Substitutions in a minibinder against 3-oxoacyl-[acyl-carrier-protein] reductase

The target is 3-oxoacyl-[acyl-carrier-protein] reductase from unclassified Oscillospiraceae.

Target sequence: MALKEEAFVLGSYRAMNEKLSSLNETYPDRLTTFELDISDRDKTGDTVRKAVRSFGGIDAVINCIGVTSPAPLFSADPDEWEKTVQTDLFSAFRIMQSVIVPLVSRRGGAVVNISSVYGSRGGIGQSSYCAAKAGIEGLTRAAALELAGKNIRVNAVAPGFIETNMTDVLDERFRQKALSEIPMKRFGTADEVAALCLFLISDAAAYITGQTFTADGGLSI

Starting binder sequence: MRFRGRFRFKGFEIEVVQDGDEITVEIEDVDDPDLPPIRAVYEAPDDDVEDEDLEDAVIAALLKLSVAIDLSLDEIEEAVERFKERL

A model of the two together, with the target as the first chain:
Amino acid sequence: MALKEEAFVLGSYRAMNEKLSSLNETYPDRLTTFELDISDRDKTGDTVRKAVRSFGGIDAVINCIGVTSPAPLFSADPDEWEKTVQTDLFSAFRIMQSVIVPLVSRRGGAVVNISSVYGSRGGIGQSSYCAAKAGIEGLTRAAALELAGKNIRVNAVAPGFIETNMTDVLDERFRQKALSEIPMKRFGTADEVAALCLFLISDAAAYITGQTFTADGGLSI
Amino acid sequence: MRFRGRFRFKGFEIEVVQDGDEITVEIEDVDDPDLPPIRAVYEAPDDDVEDEDLEDAVIAALLKLSVAIDLSLDEIEEAVERFKERL
Repeated sequence: MALKEEAFVLGSYRAMNEKLSSLNETYPDRLTTFELDISDRDKTGDTVRKAVRSFGGIDAVINCIGVTSPAPLFSADPDEWEKTVQTDLFSAFRIMQSVIVPLVSRRGGAVVNISSVYGSRGGIGQSSYCAAKAGIEGLTRAAALELAGKNIRVNAVAPGFIETNMTDVLDERFRQKALSEIPMKRFGTADEVAALCLFLISDAAAYITGQTFTADGGLSI
Repeated sequence: MRFRGRFRFKGFEIEVVQDGDEITVEIEDVDDPDLPPIRAVYEAPDDDVEDEDLEDAVIAALLKLSVAIDLSLDEIEEAVERFKERL
């Protein structure tokens, strides 16, 4: 699956984890990643617009933003709960908002938001993350409707459990429980998520907008 | 504060004003002066504002208008070309 000859792709670096890192190595002339400090909410738009200008325009954006703040619902700190929504949901909105004009200037393009199976499935102790990821899916539908007439497609990818480097080691009991619930009996890879993102931003997906695509080995069925 | 252009497009009068890195675009319906103008504020990415930044500001304002009257990409491009003729 090939990008257009003059296509430009922008990934959000702070939200970009190892799931999408292989894209930068595969397409170095057409993909840039940059670190975005989304805790500085006032500067998100400026940072994105500067990156777009230095890259010479964009044809696609992959938003990969996600942190968690696990806690039982009855004792969750409201400030941490709100912060998770600000980090995971509002940052996706601000990034998308910042790229609409550049995308229109190039007569359209594509946006992919990284959601999670938790957005539709839920997860014990993850109410803020689940709410934010469900909100990303709603934002995806709203943006797709609004931008379709401007030749901008907007879709979401909802990964299940994805292998990460050793710095994100799961408790062995949790890992075994997760594996038992996955019909395919393995975690996915970052390359598998990246391949789906590449398809969705490509011309092969030209009639696809407003959709959430789950890549979870059958977990959420 | 610096006036950067004024032009007509589809019954609207569009005015572009720059103040540092801040670009304000105002769109007035010529046929209905009682309507408040549509106002869009666009901030250029750095202090050295270029013609591309002014064009992007016009696009931003037209997207705001498009909520009401649904402009096509061709119509947006036509309006931007009319603005470029006034630069």

All structures and outcomes here are computed predictions rather than measurements, and real binding may differ.

Design 1 changes binder serine 66 to glutamate and leucine 73 to aspartate. Its predicted binding is far weaker than that of the incumbent, the starting binder. Ser66, in the first helix, hydrogen bonds to target Lys150, while Leu73, in the second, rests against target Arg107 and Lys150. The variant cannot be placed reliably on the target. Acids might seem to suit these basic partners, but aspartate gives up the nonpolar surface that leucine lays against them.

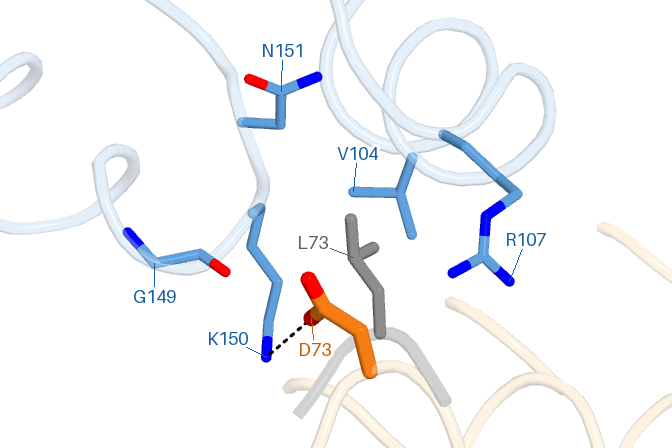
Binder leucine 73 to aspartate near target Val104, Arg107 and Lys150, with the old side chain gray, the new one orange and target residues blue. Here and below, any dashes link polar atoms that lie close in one sampled model; some don't hold up in repeat predictions, and the text doesn't count them.

Design 2 changes binder aspartate 56 to glutamate, leucine 73 to phenylalanine and glutamate 77 to aspartate. Predicted recognition of the target is much poorer, and no dependable pose emerges. In the incumbent, Asp56 touches target Val101, and Leu73 and Glu77 both engage target Arg107, the latter through a salt bridge. Every charge is conserved, which points to altered reach or shape, though not to any one position.

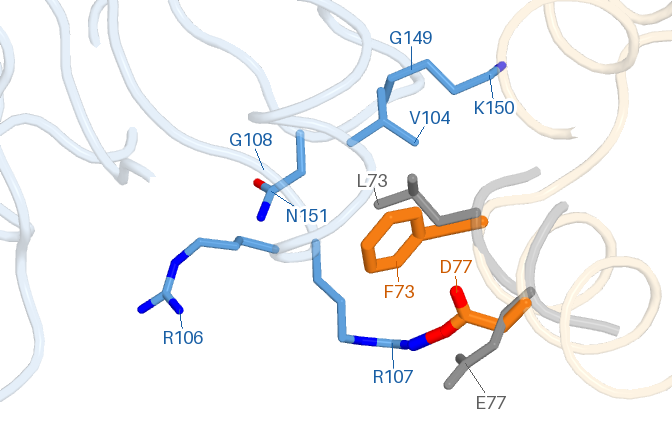
Binder leucine 73 to phenylalanine and glutamate 77 to aspartate, near target Val104, Arg107 and Lys150.

Design 3 tests binder aspartate 74 to arginine. Predicted verdict: a loss. Asp74, in the second helix, forms a salt bridge with target Arg107, whereas the variant has no reliable bound arrangement. The likely cause is that an attractive charge pair becomes two positive side chains close together.

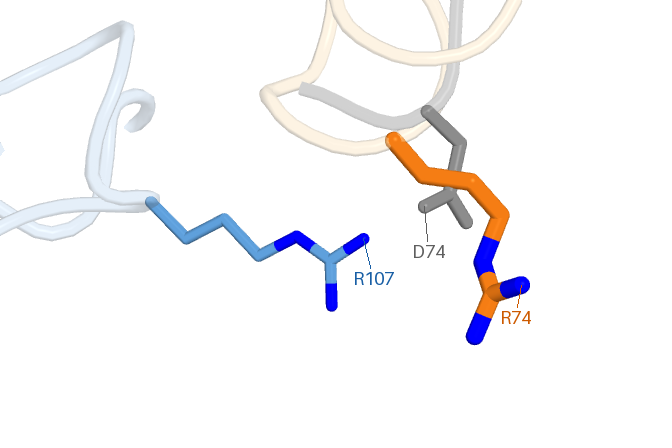
Binder aspartate 74 to arginine, beside target Arg107.

For design 4, binder glutamate 43 to tryptophan, binding is expected to hold. Glu43, on the fourth strand, makes a backbone hydrogen bond to target Arg49 but sits near the like charge of target Asp46. Trp43 only grazes Arg49, and binder Glu50 stops packing against target Arg53. Relief of the repulsion may offset the lost contacts. The incumbent stays.

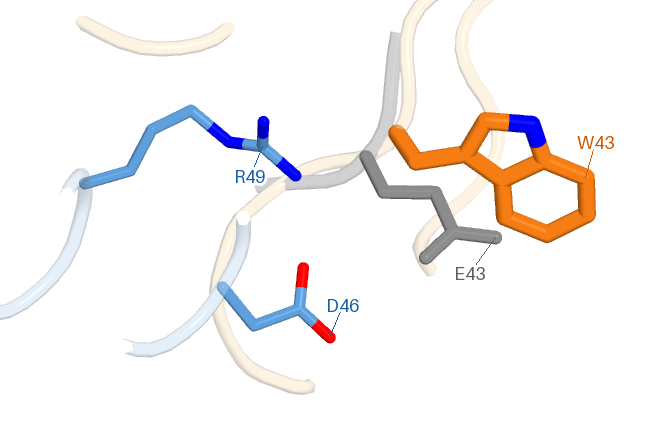
Binder glutamate 43 to tryptophan, with target Asp46 and Arg49.

Design 5 changes binder aspartate 48 to tryptophan and isoleucine 59 to histidine. Its modelled binding is far weaker than the incumbent's, with no trustworthy pose. The loop residue Asp48 only brushes target Arg53, but Ile59, in the first helix, lies against target Val101, Val104 and Ser105. A polar ring on that largely hydrophobic patch is the more obvious suspect, although the bulky tryptophan may contribute.

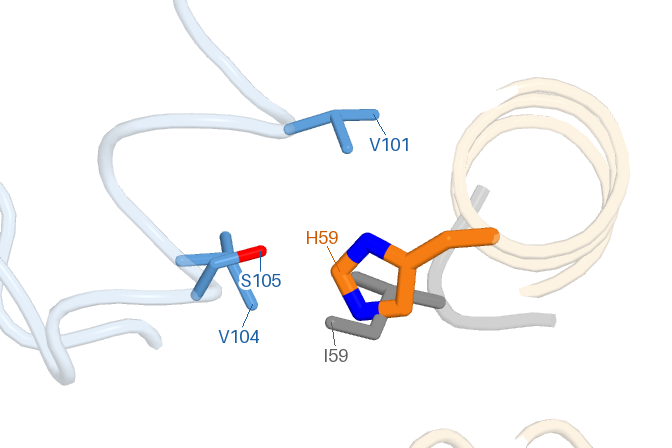
Binder isoleucine 59 to histidine, with target Val101, Val104 and Ser105.

Design 6 changes binder glutamate 50 to serine, leucine 63 to isoleucine and leucine 73 to histidine. Computed recognition is much poorer, and the binder's placement is uncertain. Serine cannot keep the salt bridge that Glu50 makes from its loop to target Arg53. The other substitutions reshape the side chains that meet target Lys150, along with Val104 for Leu63 and Arg107 for Leu73. Any of the three could be responsible.

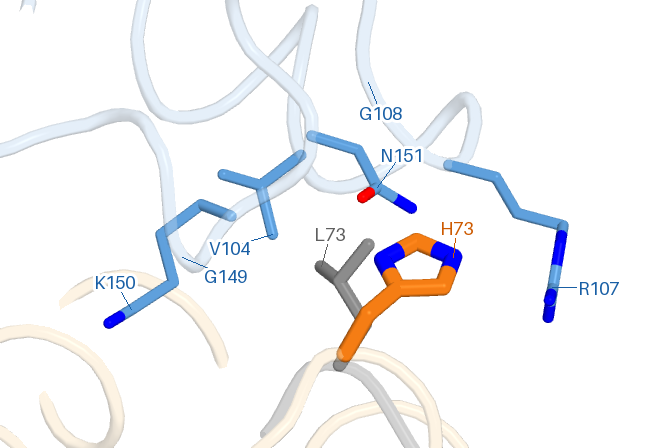
Binder leucine 73 to histidine, near target Val104, Arg107 and Lys150.

Design 7 tests binder proline 45 to asparagine and aspartate 46 to glycine. Predicted verdict: neutral, so the incumbent stays. In this loop, Pro45 contacts target Arg49, Lys50 and Arg53, and binder Asp46 pairs with Arg53. Asn45 instead touches target Asp46, while Gly46 has no lasting partner. Binder Glu50 loses Arg53, but binder Asp56 gains a salt bridge to it, binder Leu73 reaches target Asn151, and binder Glu43 escapes its like-charge neighbor. These exchanges appear to balance.

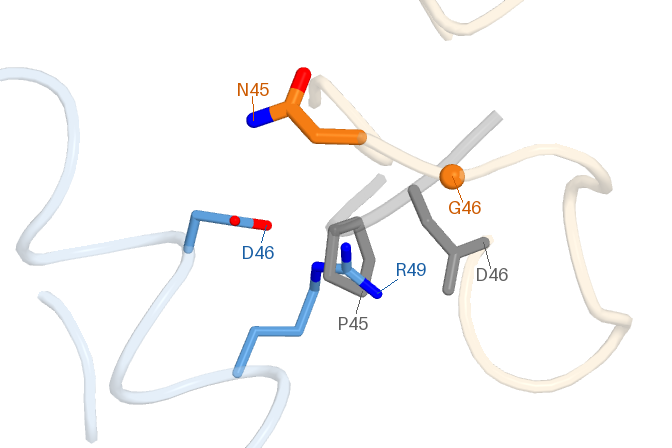
Binder proline 45 to asparagine and aspartate 46 to glycine, with the old binder laid onto the new pose beside target Asp46 and Arg49.

For design 8, binder glutamate 43 to asparagine and leucine 71 to serine, binding is expected to fall steeply. No convincing complex is found. Both original residues hydrogen bond through their backbones, Glu43 to target Arg49 and Leu71 to target Lys150, so the contacts do not readily explain the result. Since position 43 tolerates tryptophan, one possibility is that the leucine side chain helps shape the loop between the helices.

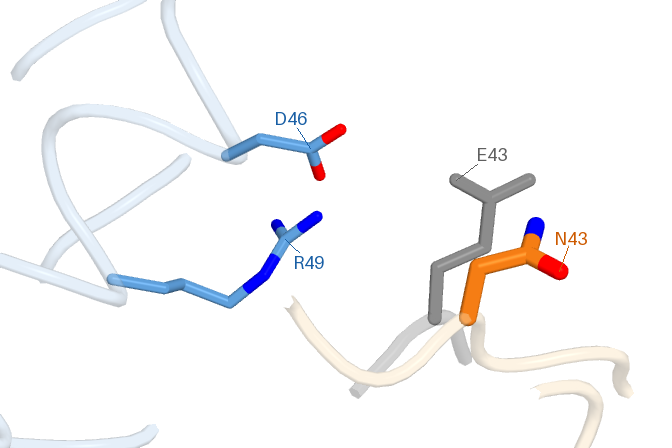
Binder glutamate 43 to asparagine, with target Asp46 and Arg49.

Design 9 changes binder glutamate 50 to aspartate, aspartate 56 to lysine and serine 66 to glycine. Its predicted binding is far weaker than the incumbent's, and its pose is unresolved. The substitutions shorten an acid paired with target Arg53, reverse the charge of a residue touching target Val101, and remove the hydroxyl available to target Lys150. Lysine may suit this basic surface poorly, and glycine may loosen the helix, but the effects cannot be separated.

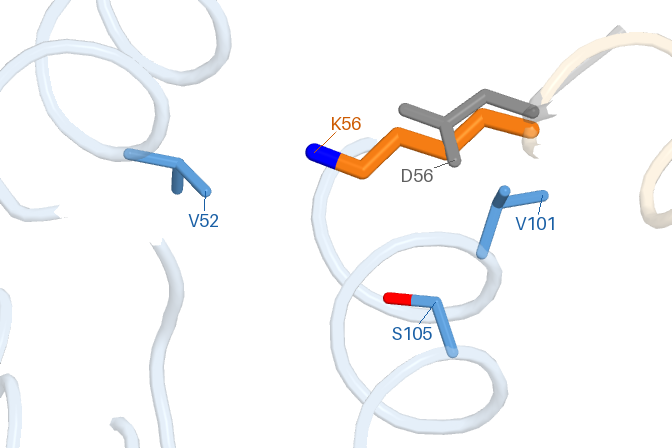
Binder aspartate 56 to lysine, with target Val52, Val101 and Ser105.

Design 10 changes binder proline 45 to aspartate and leucine 71 to tyrosine. Modelled recognition is much poorer, with no dependable docking. Pro45 offers a nonpolar ring to target Arg49, Lys50 and Arg53, which aspartate cannot replicate despite its complementary charge. Tyrosine may also disturb the loop where Leu71 bonds to target Lys150. Asparagine at 45 is tolerated in design 7, so losing proline is probably not the whole explanation.

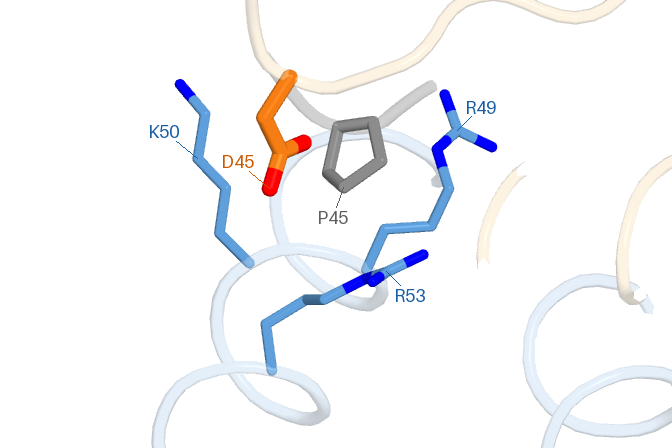
Binder proline 45 to aspartate, with target Arg49, Lys50 and Arg53.

Design 11 tests binder proline 45 to valine. Predicted verdict: a gain, making this the incumbent. Val45 meets the same target residues as proline: Arg49, Lys50 and Arg53. Binder Glu52 and Asp56 gain salt bridges to Arg53, and Glu52 takes over from binder Glu50 in packing against it. Valine plausibly preserves nonpolar contact with the long side-chain stems while letting the loop settle so that more acids reach the arginine.

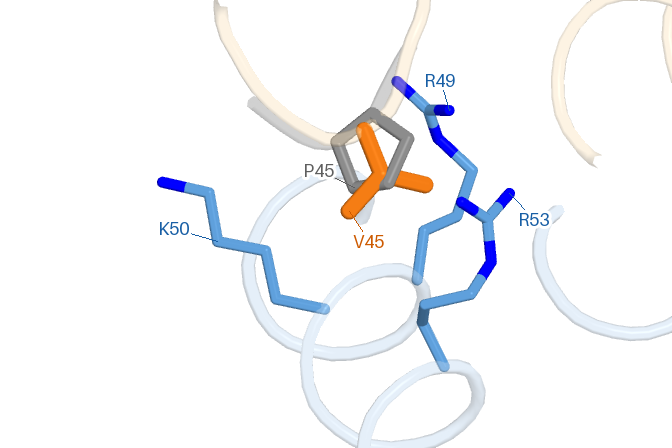
Binder proline 45 to valine, with target Arg49, Lys50 and Arg53.

For design 12, binder aspartate 46 to glutamate, the expectation is that binding holds. In the new incumbent, this loop residue only skims target Lys50, and glutamate does the same. The extra methylene finds no new partner, and the substitution is not carried forward here.

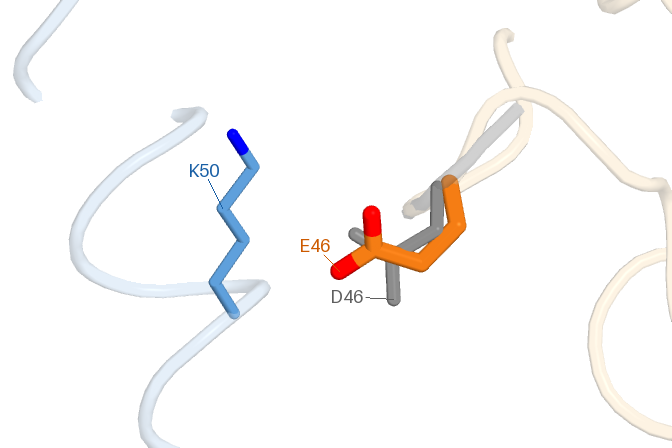
Binder aspartate 46 to glutamate, beside target Lys50.

Design 13 changes binder glutamate 52 to arginine and serine 66 to aspartate, both in the first helix. Its predicted binding is stronger than the incumbent's, and both substitutions are kept. Arg52 still lies against target Arg53 but forfeits the salt bridge. Asp66 turns a hydrogen bond with target Lys150 into a salt bridge, while binder Asp70 and Leu63 lose their contacts with that lysine. An acid held on the helix may serve Lys150 better than one on a loop, though neither substitution is tested alone.

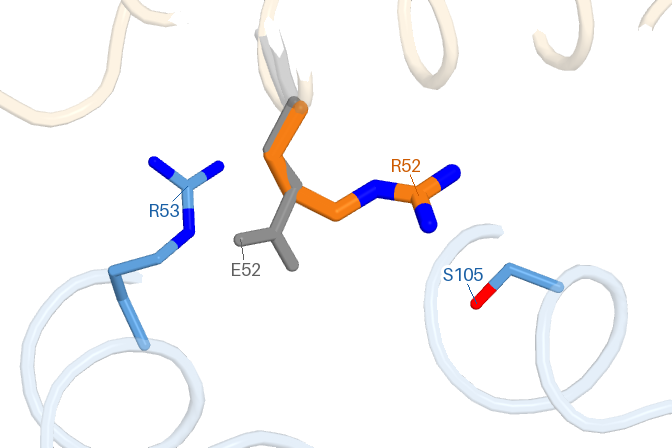
Binder glutamate 52 to arginine, with target Arg53 and Ser105.

Design 14 changes binder aspartate 53 to asparagine, isoleucine 59 to asparagine and leucine 71 to phenylalanine. Predicted recognition is much poorer, and no pose can be trusted. The first substitution neutralizes a salt-bridge partner of target Arg53, the second puts an amide where isoleucine covers target Val101 and Val104, and the third enlarges the loop residue bonded to target Lys150. All three are plausible liabilities.

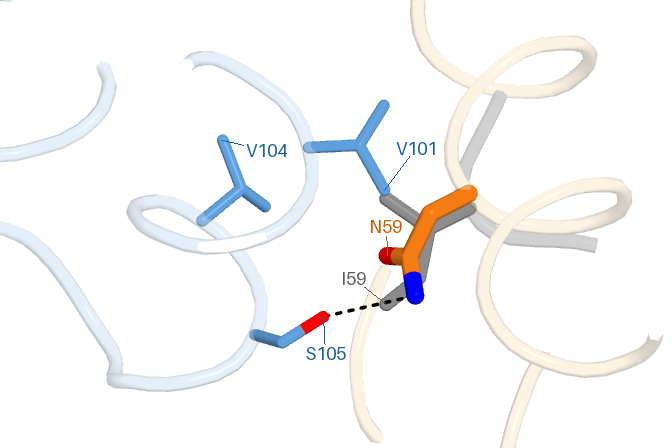
Binder isoleucine 59 to asparagine, with target Val101, Val104 and Ser105.

Design 15 tests binder valine 45 to phenylalanine and arginine 52 to glutamate. Predicted verdict: a loss. Phe45 keeps valine's contacts with target Arg49, Lys50 and Arg53, and Glu52 restores its salt bridge to Arg53. The contacts therefore do not explain the decline, and an added salt bridge is no guarantee of improvement.

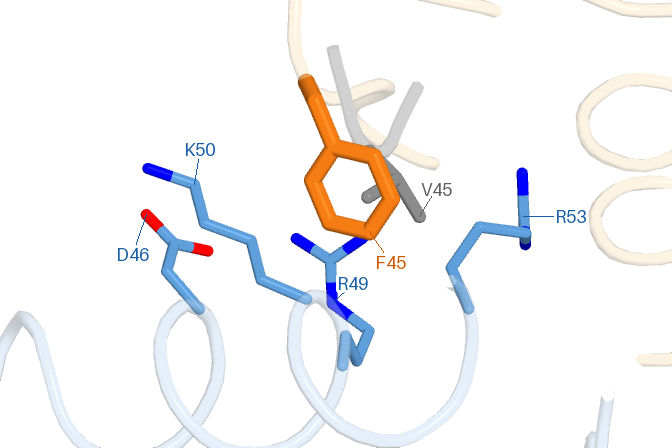
Binder valine 45 to phenylalanine, with target Asp46, Arg49, Lys50 and Arg53.

For design 16, binder valine 45 to isoleucine, arginine 52 to methionine and leucine 73 to isoleucine, binding is expected to fall. Ile45 and Met52 keep their predecessors' partners, and Ile73 adds target Val104 to Arg107 and Lys150. Binder Asp66 and Glu77 also gain packing against Lys150 and Arg107, respectively. The broader contact leaves the loss unexplained, although isoleucine's lower helix propensity could matter at 73.

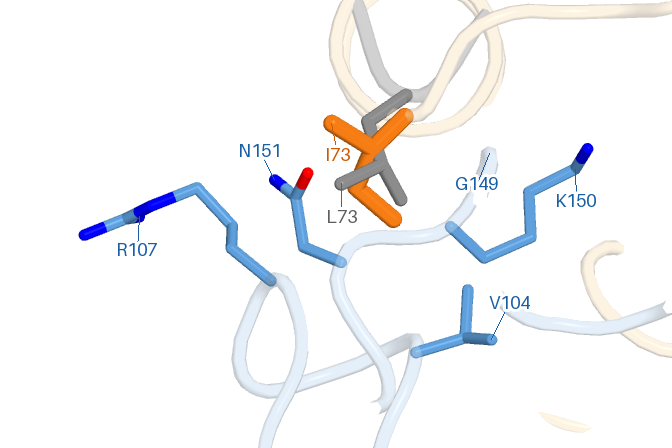
Binder leucine 73 to isoleucine, near target Val104, Arg107 and Lys150.

Design 17 changes binder glutamate 43 to leucine and aspartate 74 to glutamate. Its computed binding is weaker than the incumbent's. Leu43 keeps the backbone hydrogen bond to target Arg49 and removes the repulsion with target Asp46, but Glu74 fails to maintain aspartate's salt bridge with target Arg107. Together with design 3, this suggests that both charge and length matter at 74.

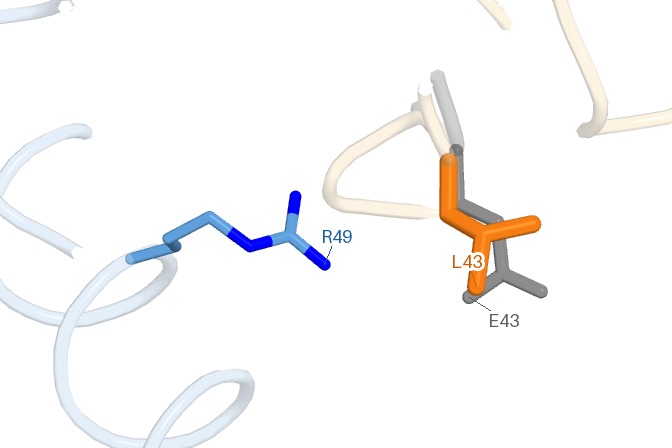
Binder glutamate 43 to leucine, beside target Arg49.

Design 18 changes binder glutamate 43 to arginine, aspartate 46 to glutamate and alanine 60 to leucine. Predicted recognition is better, and all three are kept. Arg43 retains the backbone bond to target Arg49 without the like charge near target Asp46. Leu60, in the first helix, packs against target Val101, which alanine hardly reaches, and binder Tyr42 gains a hydrogen bond to target Arg53. Glu46 still only skims target Lys50 and is neutral alone in design 12, so the gain more likely comes from 43, 60 or both.

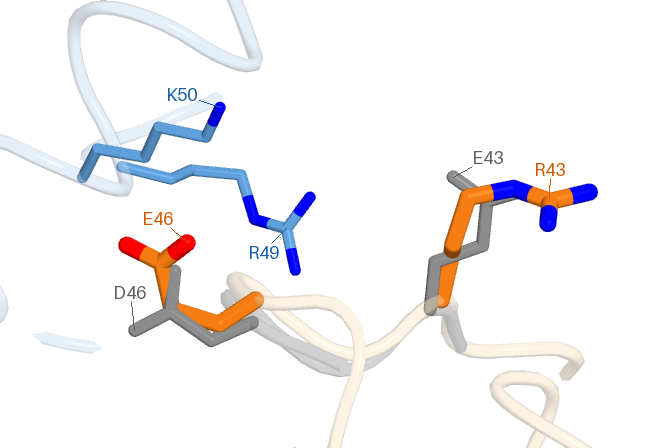
Binder glutamate 43 to arginine and aspartate 46 to glutamate, with target Arg49 and Lys50.

Design 18 is the best overall, carrying Arg43, Val45, Glu46, Arg52, Leu60 and Asp66. Its interface is modelled with confidence, and its predicted binding is far stronger than the starting binder's.

Final binder sequence: MRFRGRFRFKGFEIEVVQDGDEITVEIEDVDDPDLPPIRAVYRAVEDDVEDRDLEDAVILALLKLDVAIDLSLDEIEEAVERFKERL

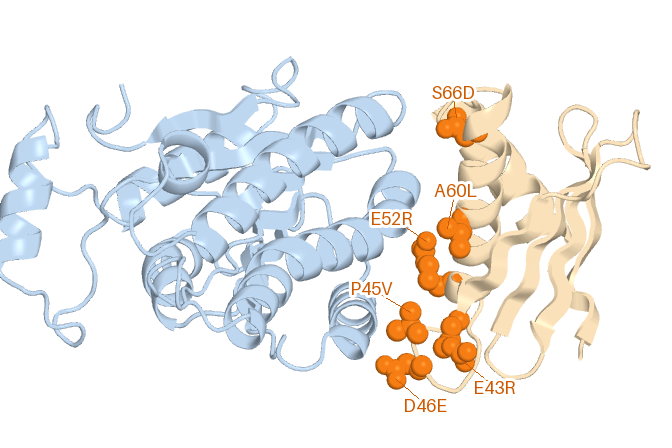
The final complex, with the target pale blue, the binder pale orange and the side chains that differ from the start as orange spheres.

The predictions favor a binder that covers a small hydrophobic patch and places acids against the basic residues around it. On target Val101 and Val104, they favor aliphatic side chains: binder Ile59, Leu60, Leu63 and Ile76. Around target Arg49, Lys50 and Arg53, they favor valine at binder position 45, hydrogen bonds from Tyr42 and the backbone of 43, and salt bridges to Arg53 from Glu50, Asp53 and Asp56. Binder Arg52 packs there too, while positions 43 and 46 accept varied side chains. At target Lys150 and Arg107, the favored arrangement is binder Asp66 and the Leu71 backbone engaging the lysine, Asp74 and Glu77 pairing with the arginine, and Leu73 resting against both.

The clearest thing to avoid is a positive charge at binder position 74. The predictions also disfavor every design with a longer acid there, a polar residue at 59, a residue larger than valine at 45, or a replacement for Leu71 or Leu73, although each of those comes with other substitutions and its own cost remains uncertain.